# Reshaping a nanobody interface with a GntR regulator

The target was a GntR family transcriptional regulator from Pseudomonas.

Target sequence: MGNKIKLSSVLNSEQLLPHLARGVIEERVRSAILEGRLPPGTAIRQQELATLYGVSRMPVREALRQLEAQSLLNVELHKGAVVAPLIGEDAADAYDLRVLLESEALRQSIPLLTAQDIAKARSCIQQLENETRHAEIARLNRELHMVLYSKAANHKLLRLIDNELMQEERFLRFHLSSMGLGKLTQDDHTALVDAASAKRVSDAIAVLEQHLNSAAVTIRRYLDSQRSH

Starting nanobody, numbered sequentially along its chain: EVQLVESGGGLVQAGGSLRLFCAASGFTVSDYNMAWLRQAPGKRREWVALILDNGTTAYADSVKDRFTISRDNAKNTVSLQMNSLKPEDTAIYFCARRGLFGSDLWGQGTQVTVSS

Predicted complex (target, then binder):
């Protein structure tokens, strides 16, 4: 369903230089979606954006096409572009896909990770251990995973993974406070980074699989409890 | 109240066996992935054995073929059978409920000490 939100209430108006407009519009709308200011089902109208940013519809259409490629928008019959839904009943399929993609990314990346890469990953874990803001927890989780995959040479693989991680970030931003999880320990993340640091590829993949499966079970149980009410 | 209580730890000679038990209250163990972890002195807590909500099990390489995790849904318990124990298995063993980024519930732990 396309919810009607006035985009000027969510995005600041701004006159953009035409040759930079696509990139800026893409980033502004992407940030609004990830931050939850444009909720699922919101219609994203091209002319409204063009007016907001003082540009033609061309760079707007190009920006929206890029956001669709990132799975942040869907094109719906008779509604145009709408903000994509959050993870729901397809959570098991989404996490099965993540296991496949991210295991291969770890296999490619771990042999090439530097001490600086590992330090960055450990810094993310340290920040996560002390963080209480759910939006920042979700962002740091995505950053940690992408650091560990960063040396995989296949940029298409990394883009597919990041798309899935953006969907998890959106879900956690919306739902983490309602999930009743208490303190979020980082023992899976610590075990993953320890294995990666030691170049123990098979161990890291085993930890990743356990981590992703347990996250999926946690999310599915939450979604099931919401439907029972 | 949601809690896990471990039992069955103790002192055992190398080559011996020990069975750990974990009683859960306030939730159903078969609805979650459940794990045994251990922490040796001066070391980080490490994964030992996992049982998934669907009953599938997995083990750390260091304990594979020696340890068996199992679940009794009627009693709402998880157990760890530990055979062929070695001095390096000495640790506090924790039962844990698996959550989003790691274990979201633990028991108090039970000490296992393996003498040479």
């Amino acid at each position: 369903m396309g919810n009607k939100i006035k985009l000027s209430s969510v995005l600041n108006s701004e006159q953009l230089l035409p040759h930079l407009a696509r990139g800026v519009i893409e980033e502004r709308v992407r940030s609004a979606i990830l931050e939850g200011r444009l909720p699922p089902g919101t219609a994203i109208r091209q002319q409204e954006l063009a007016t907001l940013y003082g540009v033609s519809r061309m760079p707007v259409r190009e920006a929206l096409r890029q956001l669709e490629a990132q799975s942040l928008l869907n094109v719906e019959l008779h509604k145009g572009a709408v903000v994509a839904p959050l993870i729901g009943e397809d959570a098991a399929d989404a996490y099965d896909l993540r296991v496949l993609l991210e295991s291969e990314a770890l296999r490619q990346s771990i042999p090439l990770l530097t001490a600086q890469d590992i330090a960055k990953a450990r810094s993310c874990i340290q920040q996560l251990e002390n963080e209480t803001r759910h939006a920042e927890i979700a962002r740091l989780n995505r950053e940690l995973h992408m650091v560990l995959y960063s040396k995989a040479a296949n940029h298409k693989l990394l883009r597919l993974i990041d798309n899935e991680l953006m969907q998890e970030e959106r879900f956690l931003r919306f739902h983490l406070s309602s999930m009743g999880l208490g303190k979020l320990t980082q023992d899976d993340h610590t075990a993953l980074v320890d294995a990666a640091s030691a170049k123990r590829v098979s161990d890291a993949i085993a930890v990743l699989e356990q981590h992703l499966n347990s996250a999926a079970v946690t999310i599915r149980r939450y979604l099931d409890s919401q439907r029972s009410h | 109240e949601v809690q896990l209580v471990e039992s069955g730890g103790g002192l055992v000679q190398a080559g011996g066996s020990l069975r750990l038990f974990c009683a859960a209250s306030g939730f159903t163990v078969s609805d979650y992935n459940m794990a045994w972890l251990r922490q040796a002195p001066g070391k980080r807590r490490e994964w030992v054995a996992l049982i998934l909500d669907n009953g599938t099990t997995a083990y750390a390489d260091s304990v594979k073929d020696r340890f068996t995790i199992s679940r009794d849904n009627a009693k709402n318990t998880v157990s760890l059978q530990m055979n062929s124990l070695k001095p390096e298995d000495t640790a506090i063993y924790f039962c844990a409920r698996r959550g989003l980024f790691g274990s979201d519930l633990w028991g108090q732990g039970t000490q296992v000490t393996v003498s040479s």

All structures and binding outcomes here were computed, and none was measured.

## Contacts across the three CDRs

Round 1 made the substitution F101S in the nanobody's CDR3 and was predicted to impair binding severely. F101 had nestled among target residues I137, N141, L172, L184, Q186 and H189. Serine kept the backbone hydrogen bond to target D188 and added a bond to the backbone of T185, but gave up the ring's packing. A small polar group apparently could not replace that much nonpolar contact, and the starting design remained the running best.

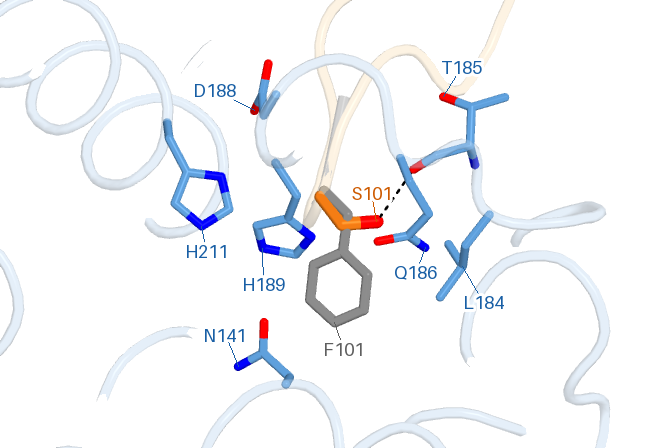
F101S, with the old side chain in gray, the new one in orange, and target residues including N141, L184, T185 and H189 in blue. These views use one predicted model apiece and draw its polar contacts as dashes; the description keeps to bonds found in a majority of the models.

In round 2, D53E in CDR2 left predicted binding essentially unchanged. Aspartate had only grazed target V217, whereas the longer glutamate rested against it and formed a salt bridge with target R220. Meanwhile, the nanobody's W106 lost contact with target T185. The new salt bridge brought no evident net benefit, and D53 stayed.

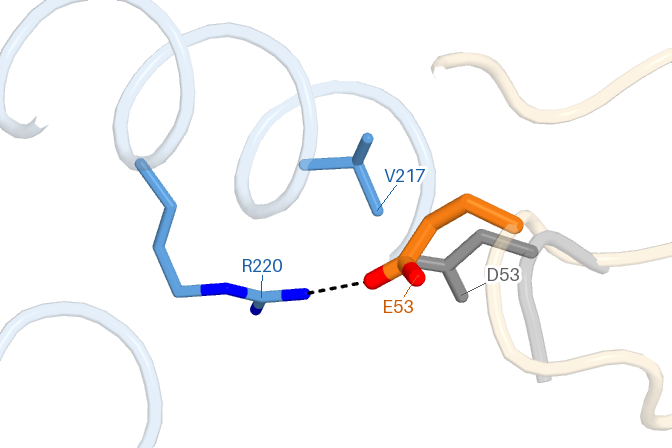
D53E beside target V217 and R220.

Round 3 introduced D31E+N33Q in CDR1, and predicted binding was improved. D31 had lain against target R221 in a salt bridge, while E31 only brushed V217 and R221. N33 had hydrogen-bonded to target N213 and S214, while Q33 reached the backbone of Q210 and leaned on S214. In CDR3, G99 gained a backbone hydrogen bond to target S214, though L100 lost target I219 and F101 lost target L172.

This mixed exchange did not clearly explain the gain, and neither substitution was tested alone. Both were carried forward in the new running best.

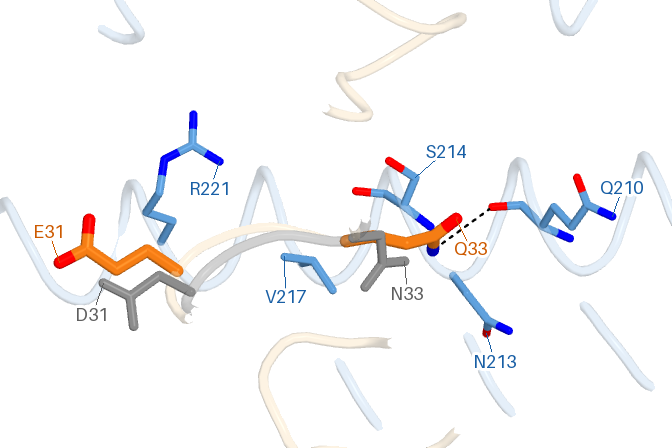
D31E+N33Q with target Q210, N213, S214, V217 and R221.

## CDR3 and its neighbors

The L100I variant of round 4 was expected to be a weaker binder than the running best. Both side chains met target L172, L181 and A215, but isoleucine traded L184 for T218 and I219. The nanobody's Q33 also gained a hydrogen bond to the backbone of target S214, and F101 regained target L172. The contacts offered no clear reason for the decline, although branching next to the backbone may have suited this loop less well. Leucine was retained.

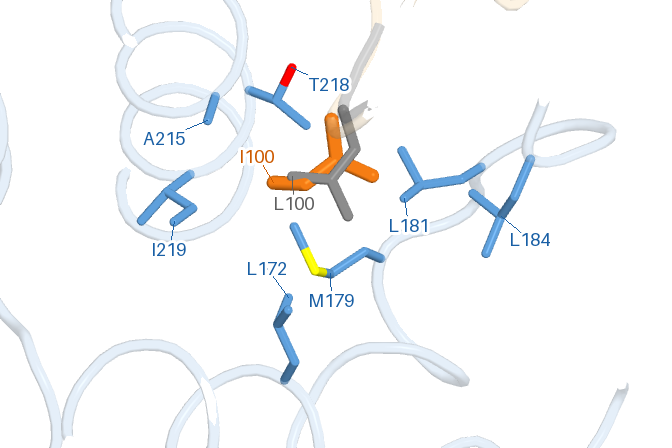
L100I among target residues including L172, L181, L184, A215, T218 and I219.

Round 5 combined L50Y+G102Y, in CDR2 and CDR3, and predicted binding was sharply reduced. Y50 kept leucine's contact with target Q210 and added a hydrogen bond to N213. Y102 pressed against target L184 and T185, where glycine had only skimmed T185, D187 and D188.

Despite some other gains, the nanobody's F101 lost target I137, and S103 lost its backbone hydrogen bonds to target T185 and D187. A bulky ring at position 102 may have disturbed both neighbors, but its effect could not be separated from that of L50Y. Neither was kept.

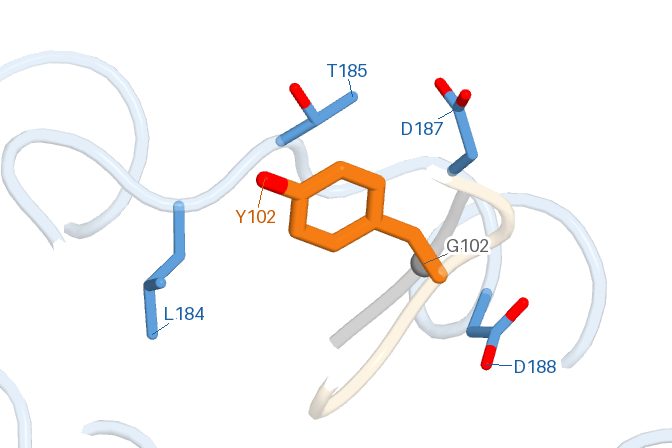
G102Y with target L184, T185, D187 and D188.

In round 6, R98T in CDR3 was predicted to improve binding. Arginine had formed a salt bridge with target D188, whereas threonine sat against target L181, and the nanobody shifted its pose. Its E31 now engaged target K183 through packing, a salt bridge and a hydrogen bond between backbones. In exchange, nanobody residues Y32, R44 and W47 let go of target R221, D194 and Q210, respectively.

The shorter, uncharged side chain plausibly let the nanobody settle along the target loop from G180 to Q186. R98T joined D31E+N33Q in the running best.

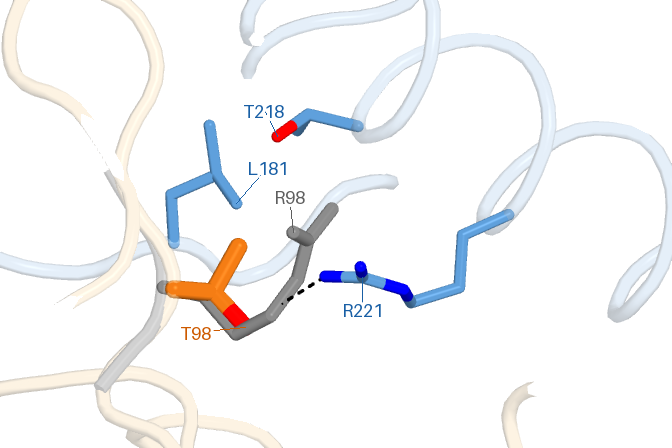
R98T with target L181, T218 and R221, the old binder superimposed on the new pose.

Round 7 tested F101I+G102N, which was expected to give a much weaker binder. In the running best, F101 occupied the pocket described in round 1, with backbone hydrogen bonds to target D188 and H189, while G102 paired with the backbone of target T185. The variant could not be placed reliably, so its contacts were unknown. Losing the ring, the flexible glycine or both may have been responsible, and the pair was discarded.

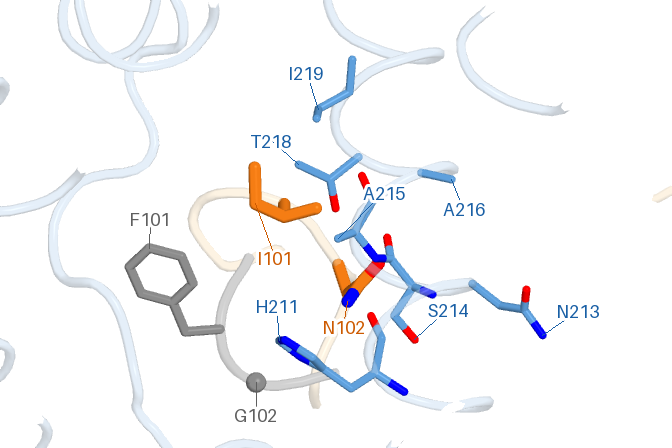
F101I+G102N overlaid on the earlier design's pose, with target residues including H211, S214, A215 and T218.

## CDR1 at position 32

Predicted binding was greatly reduced by Y32E in round 8. Tyrosine had rested on target K183 and T185. Glutamate instead lay against target R221 and formed a salt bridge with it, in a shifted pose that cost the nanobody's E31 its hold on target K183. Other contacts appeared, including a salt bridge from framework R44 to target D194, but they apparently did not compensate for CDR1 leaving that part of the loop. Y32 stayed.

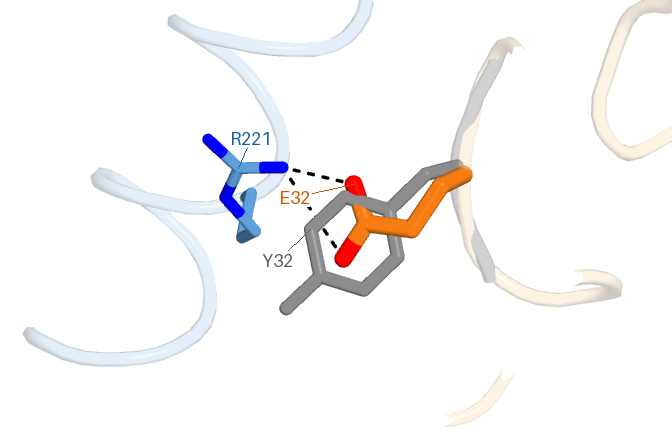
Y32E with target R221, the old binder superimposed on the new pose.

## The pocket around CDR3

Round 9 tried F101M and was predicted to impair binding heavily. No dependable pose emerged, so methionine's contacts could not be compared with those of the ring. The result suggested that hydrophobicity alone was insufficient in this pocket, and that phenylalanine's flat, rigid shape mattered too. The running best was unchanged.

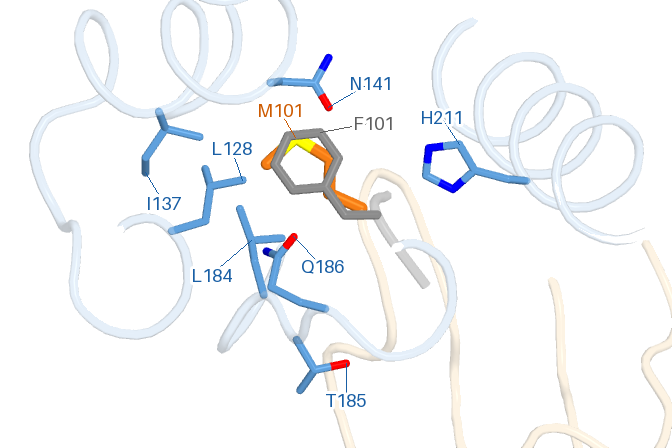
F101M with target residues including L128, I137, N141, L184 and Q186.

Round 10 paired Y59S+F101S, and the variant was expected to be a far weaker binder. Y59 in CDR2 had made only glancing contact with target S228, and S59 found no consistent partner. S101 hydrogen-bonded to target Q186 and to the backbones of T185 and D188, but lacked the ring's packing. The pose also moved, separating the nanobody's E31 from target K183. Given round 1, F101S was the likelier cause, although Y59S was never tested alone. Both were dropped.

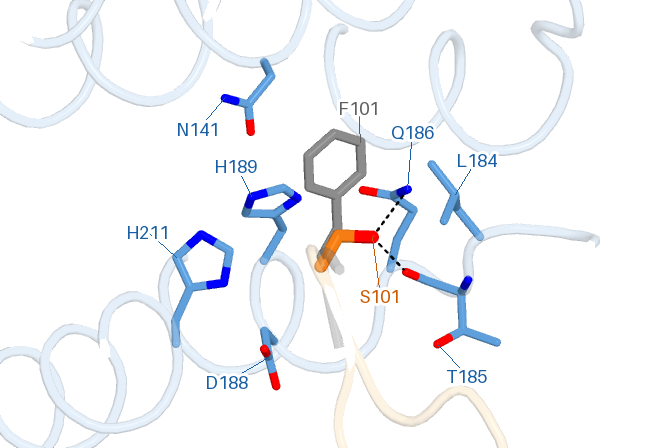
F101S with target residues including T185, Q186, D188 and H189.

With S103T in round 11, predicted binding was strongly reduced. Serine had hydrogen-bonded to target D188, Q210 and S214. Threonine bonded to target T185 and D187 instead, and the nanobody shifted. Its E31 no longer lay against target K183, Q33 lost a hydrogen bond to the backbone of target M179, and W47 parted from target D224. The extra methyl group probably did not fit the arrangement that serine supported, and S103 was kept.

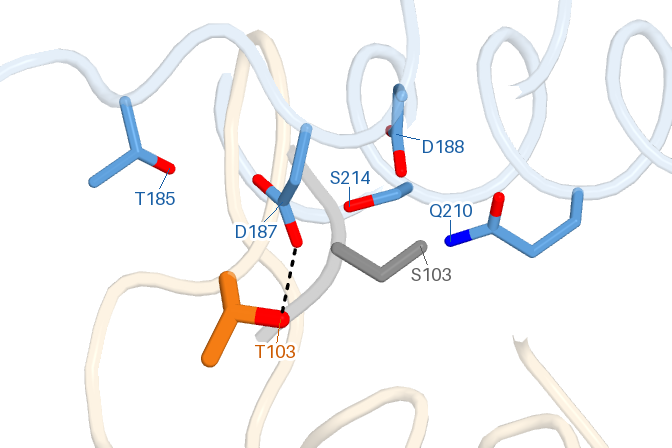
S103T with target T185, D187, D188, Q210 and S214.

Round 12 applied F101S alone to the running best, and it was predicted to impair binding drastically. This time the variant had no trustworthy placement on the target. Together with round 1, the result implied that the ring's packing was important both before and after the change in pose. Phenylalanine remained.

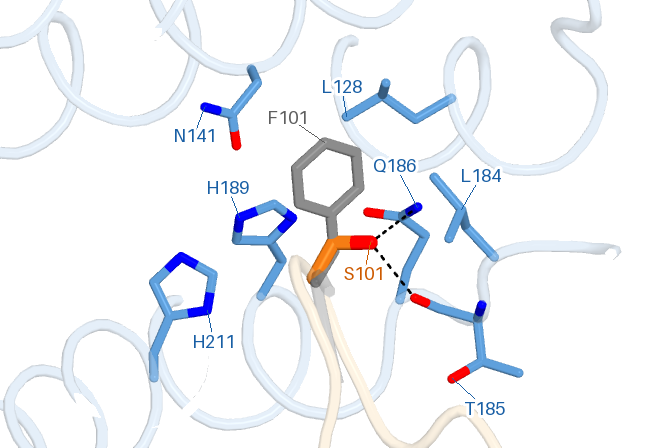
F101S with target residues including L128, N141, L184, Q186 and H189.

## CDR2 and the target loop at G180

In round 13, D53T was expected to make a much weaker binder. In the running best, D53 lay against target G180 and G182 and hydrogen-bonded to the backbone of each. Threonine made no lasting contact with the target. The pose shifted, with the nanobody's Y32 returning to target R221 and E31 losing target K183. Aspartate seemed to help secure this loop, where glycines leave the backbone accessible, and the substitution was not kept.

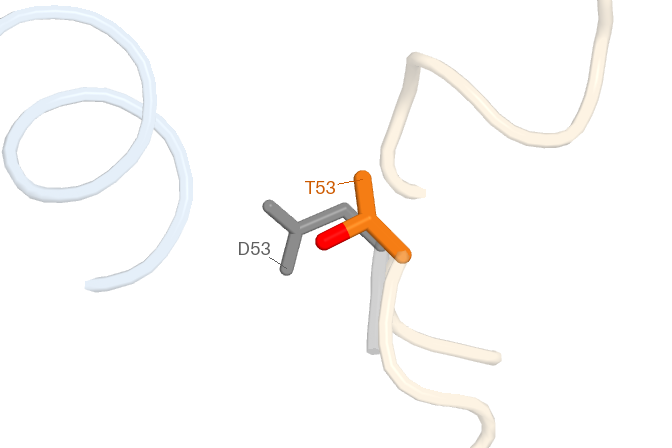
D53T, with the old binder superimposed on the new pose and no target residue near enough to draw.

Round 14 placed D53S at the same position, and predicted binding was greatly reduced. The complex could not be modelled with confidence, but serine may have been unable to reproduce aspartate's grip on the loop backbone. D53 was retained. The tolerance of D53E in round 2 did not contradict this reading, since glutamate preserved the charge and was tested in a pose where this position faced target V217.

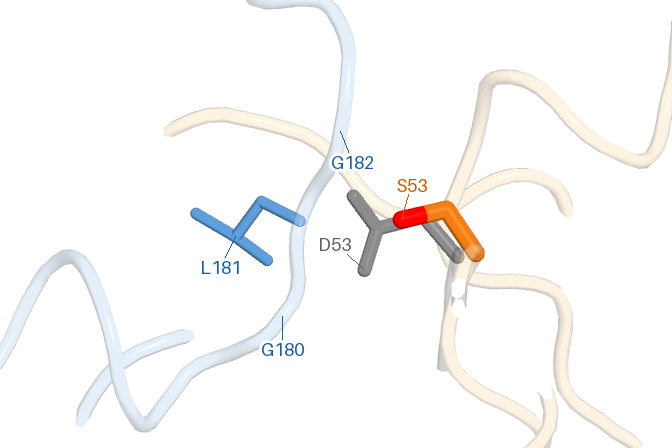
D53S overlaid on the earlier design's pose, with target G180, L181 and G182.

## The whole interface

The best design overall carried D31E+N33Q+R98T. It was expected to be a far stronger binder than the starting nanobody, and its interface was modelled with confidence.

Final sequence: EVQLVESGGGLVQAGGSLRLFCAASGFTVSEYQMAWLRQAPGKRREWVALILDNGTTAYADSVKDRFTISRDNAKNTVSLQMNSLKPEDTAIYFCARTGLFGSDLWGQGTQVTVSS

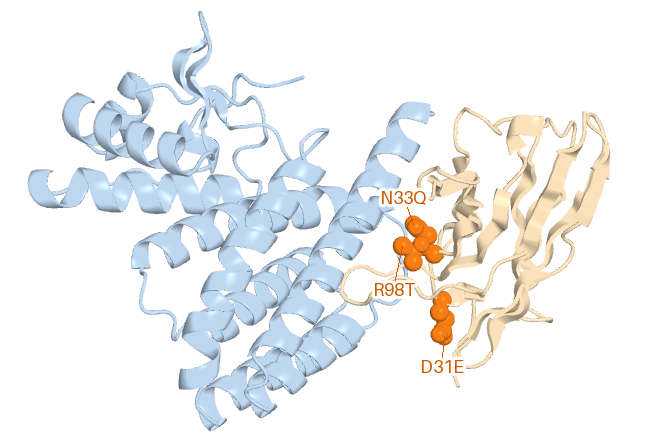
The final complex, with the target in pale blue, the binder in pale orange and the side chains that differ from the start as orange spheres.

The predictions favored a binder anchored by CDR3. Phenylalanine at 101 filled the pocket lined by target I137, N141, L172, L184, Q186 and H189, and leucine at 100 met target L181 and A215. Glycine at 102 paired with the target backbone, while a small serine at 103 bonded to target D188, Q210 and S214.

They also favored close contact with the target loop from G180 to Q186. Threonine was preferred to arginine at binder position 98, aspartate suited 53, and tyrosine suited 32. The binder's E31 and Q33, introduced together, engaged target K183 and L181, respectively. Around this core, binder W47 and L50 rested against target R221, and binder R97 and D104 formed salt bridges with target D187 and R221, though none of these supporting residues was changed alone.

The predictions argued against serine or methionine at 101, beta-branched replacements at 100 and 103, glutamate at 32, and serine or threonine at 53. Larger residues at 102 also fared poorly, but were tried only in pairs. An added salt bridge or hydrogen bond was a poor guide to predicted binding when it came at the cost of the aromatic anchor or the hold on the target loop.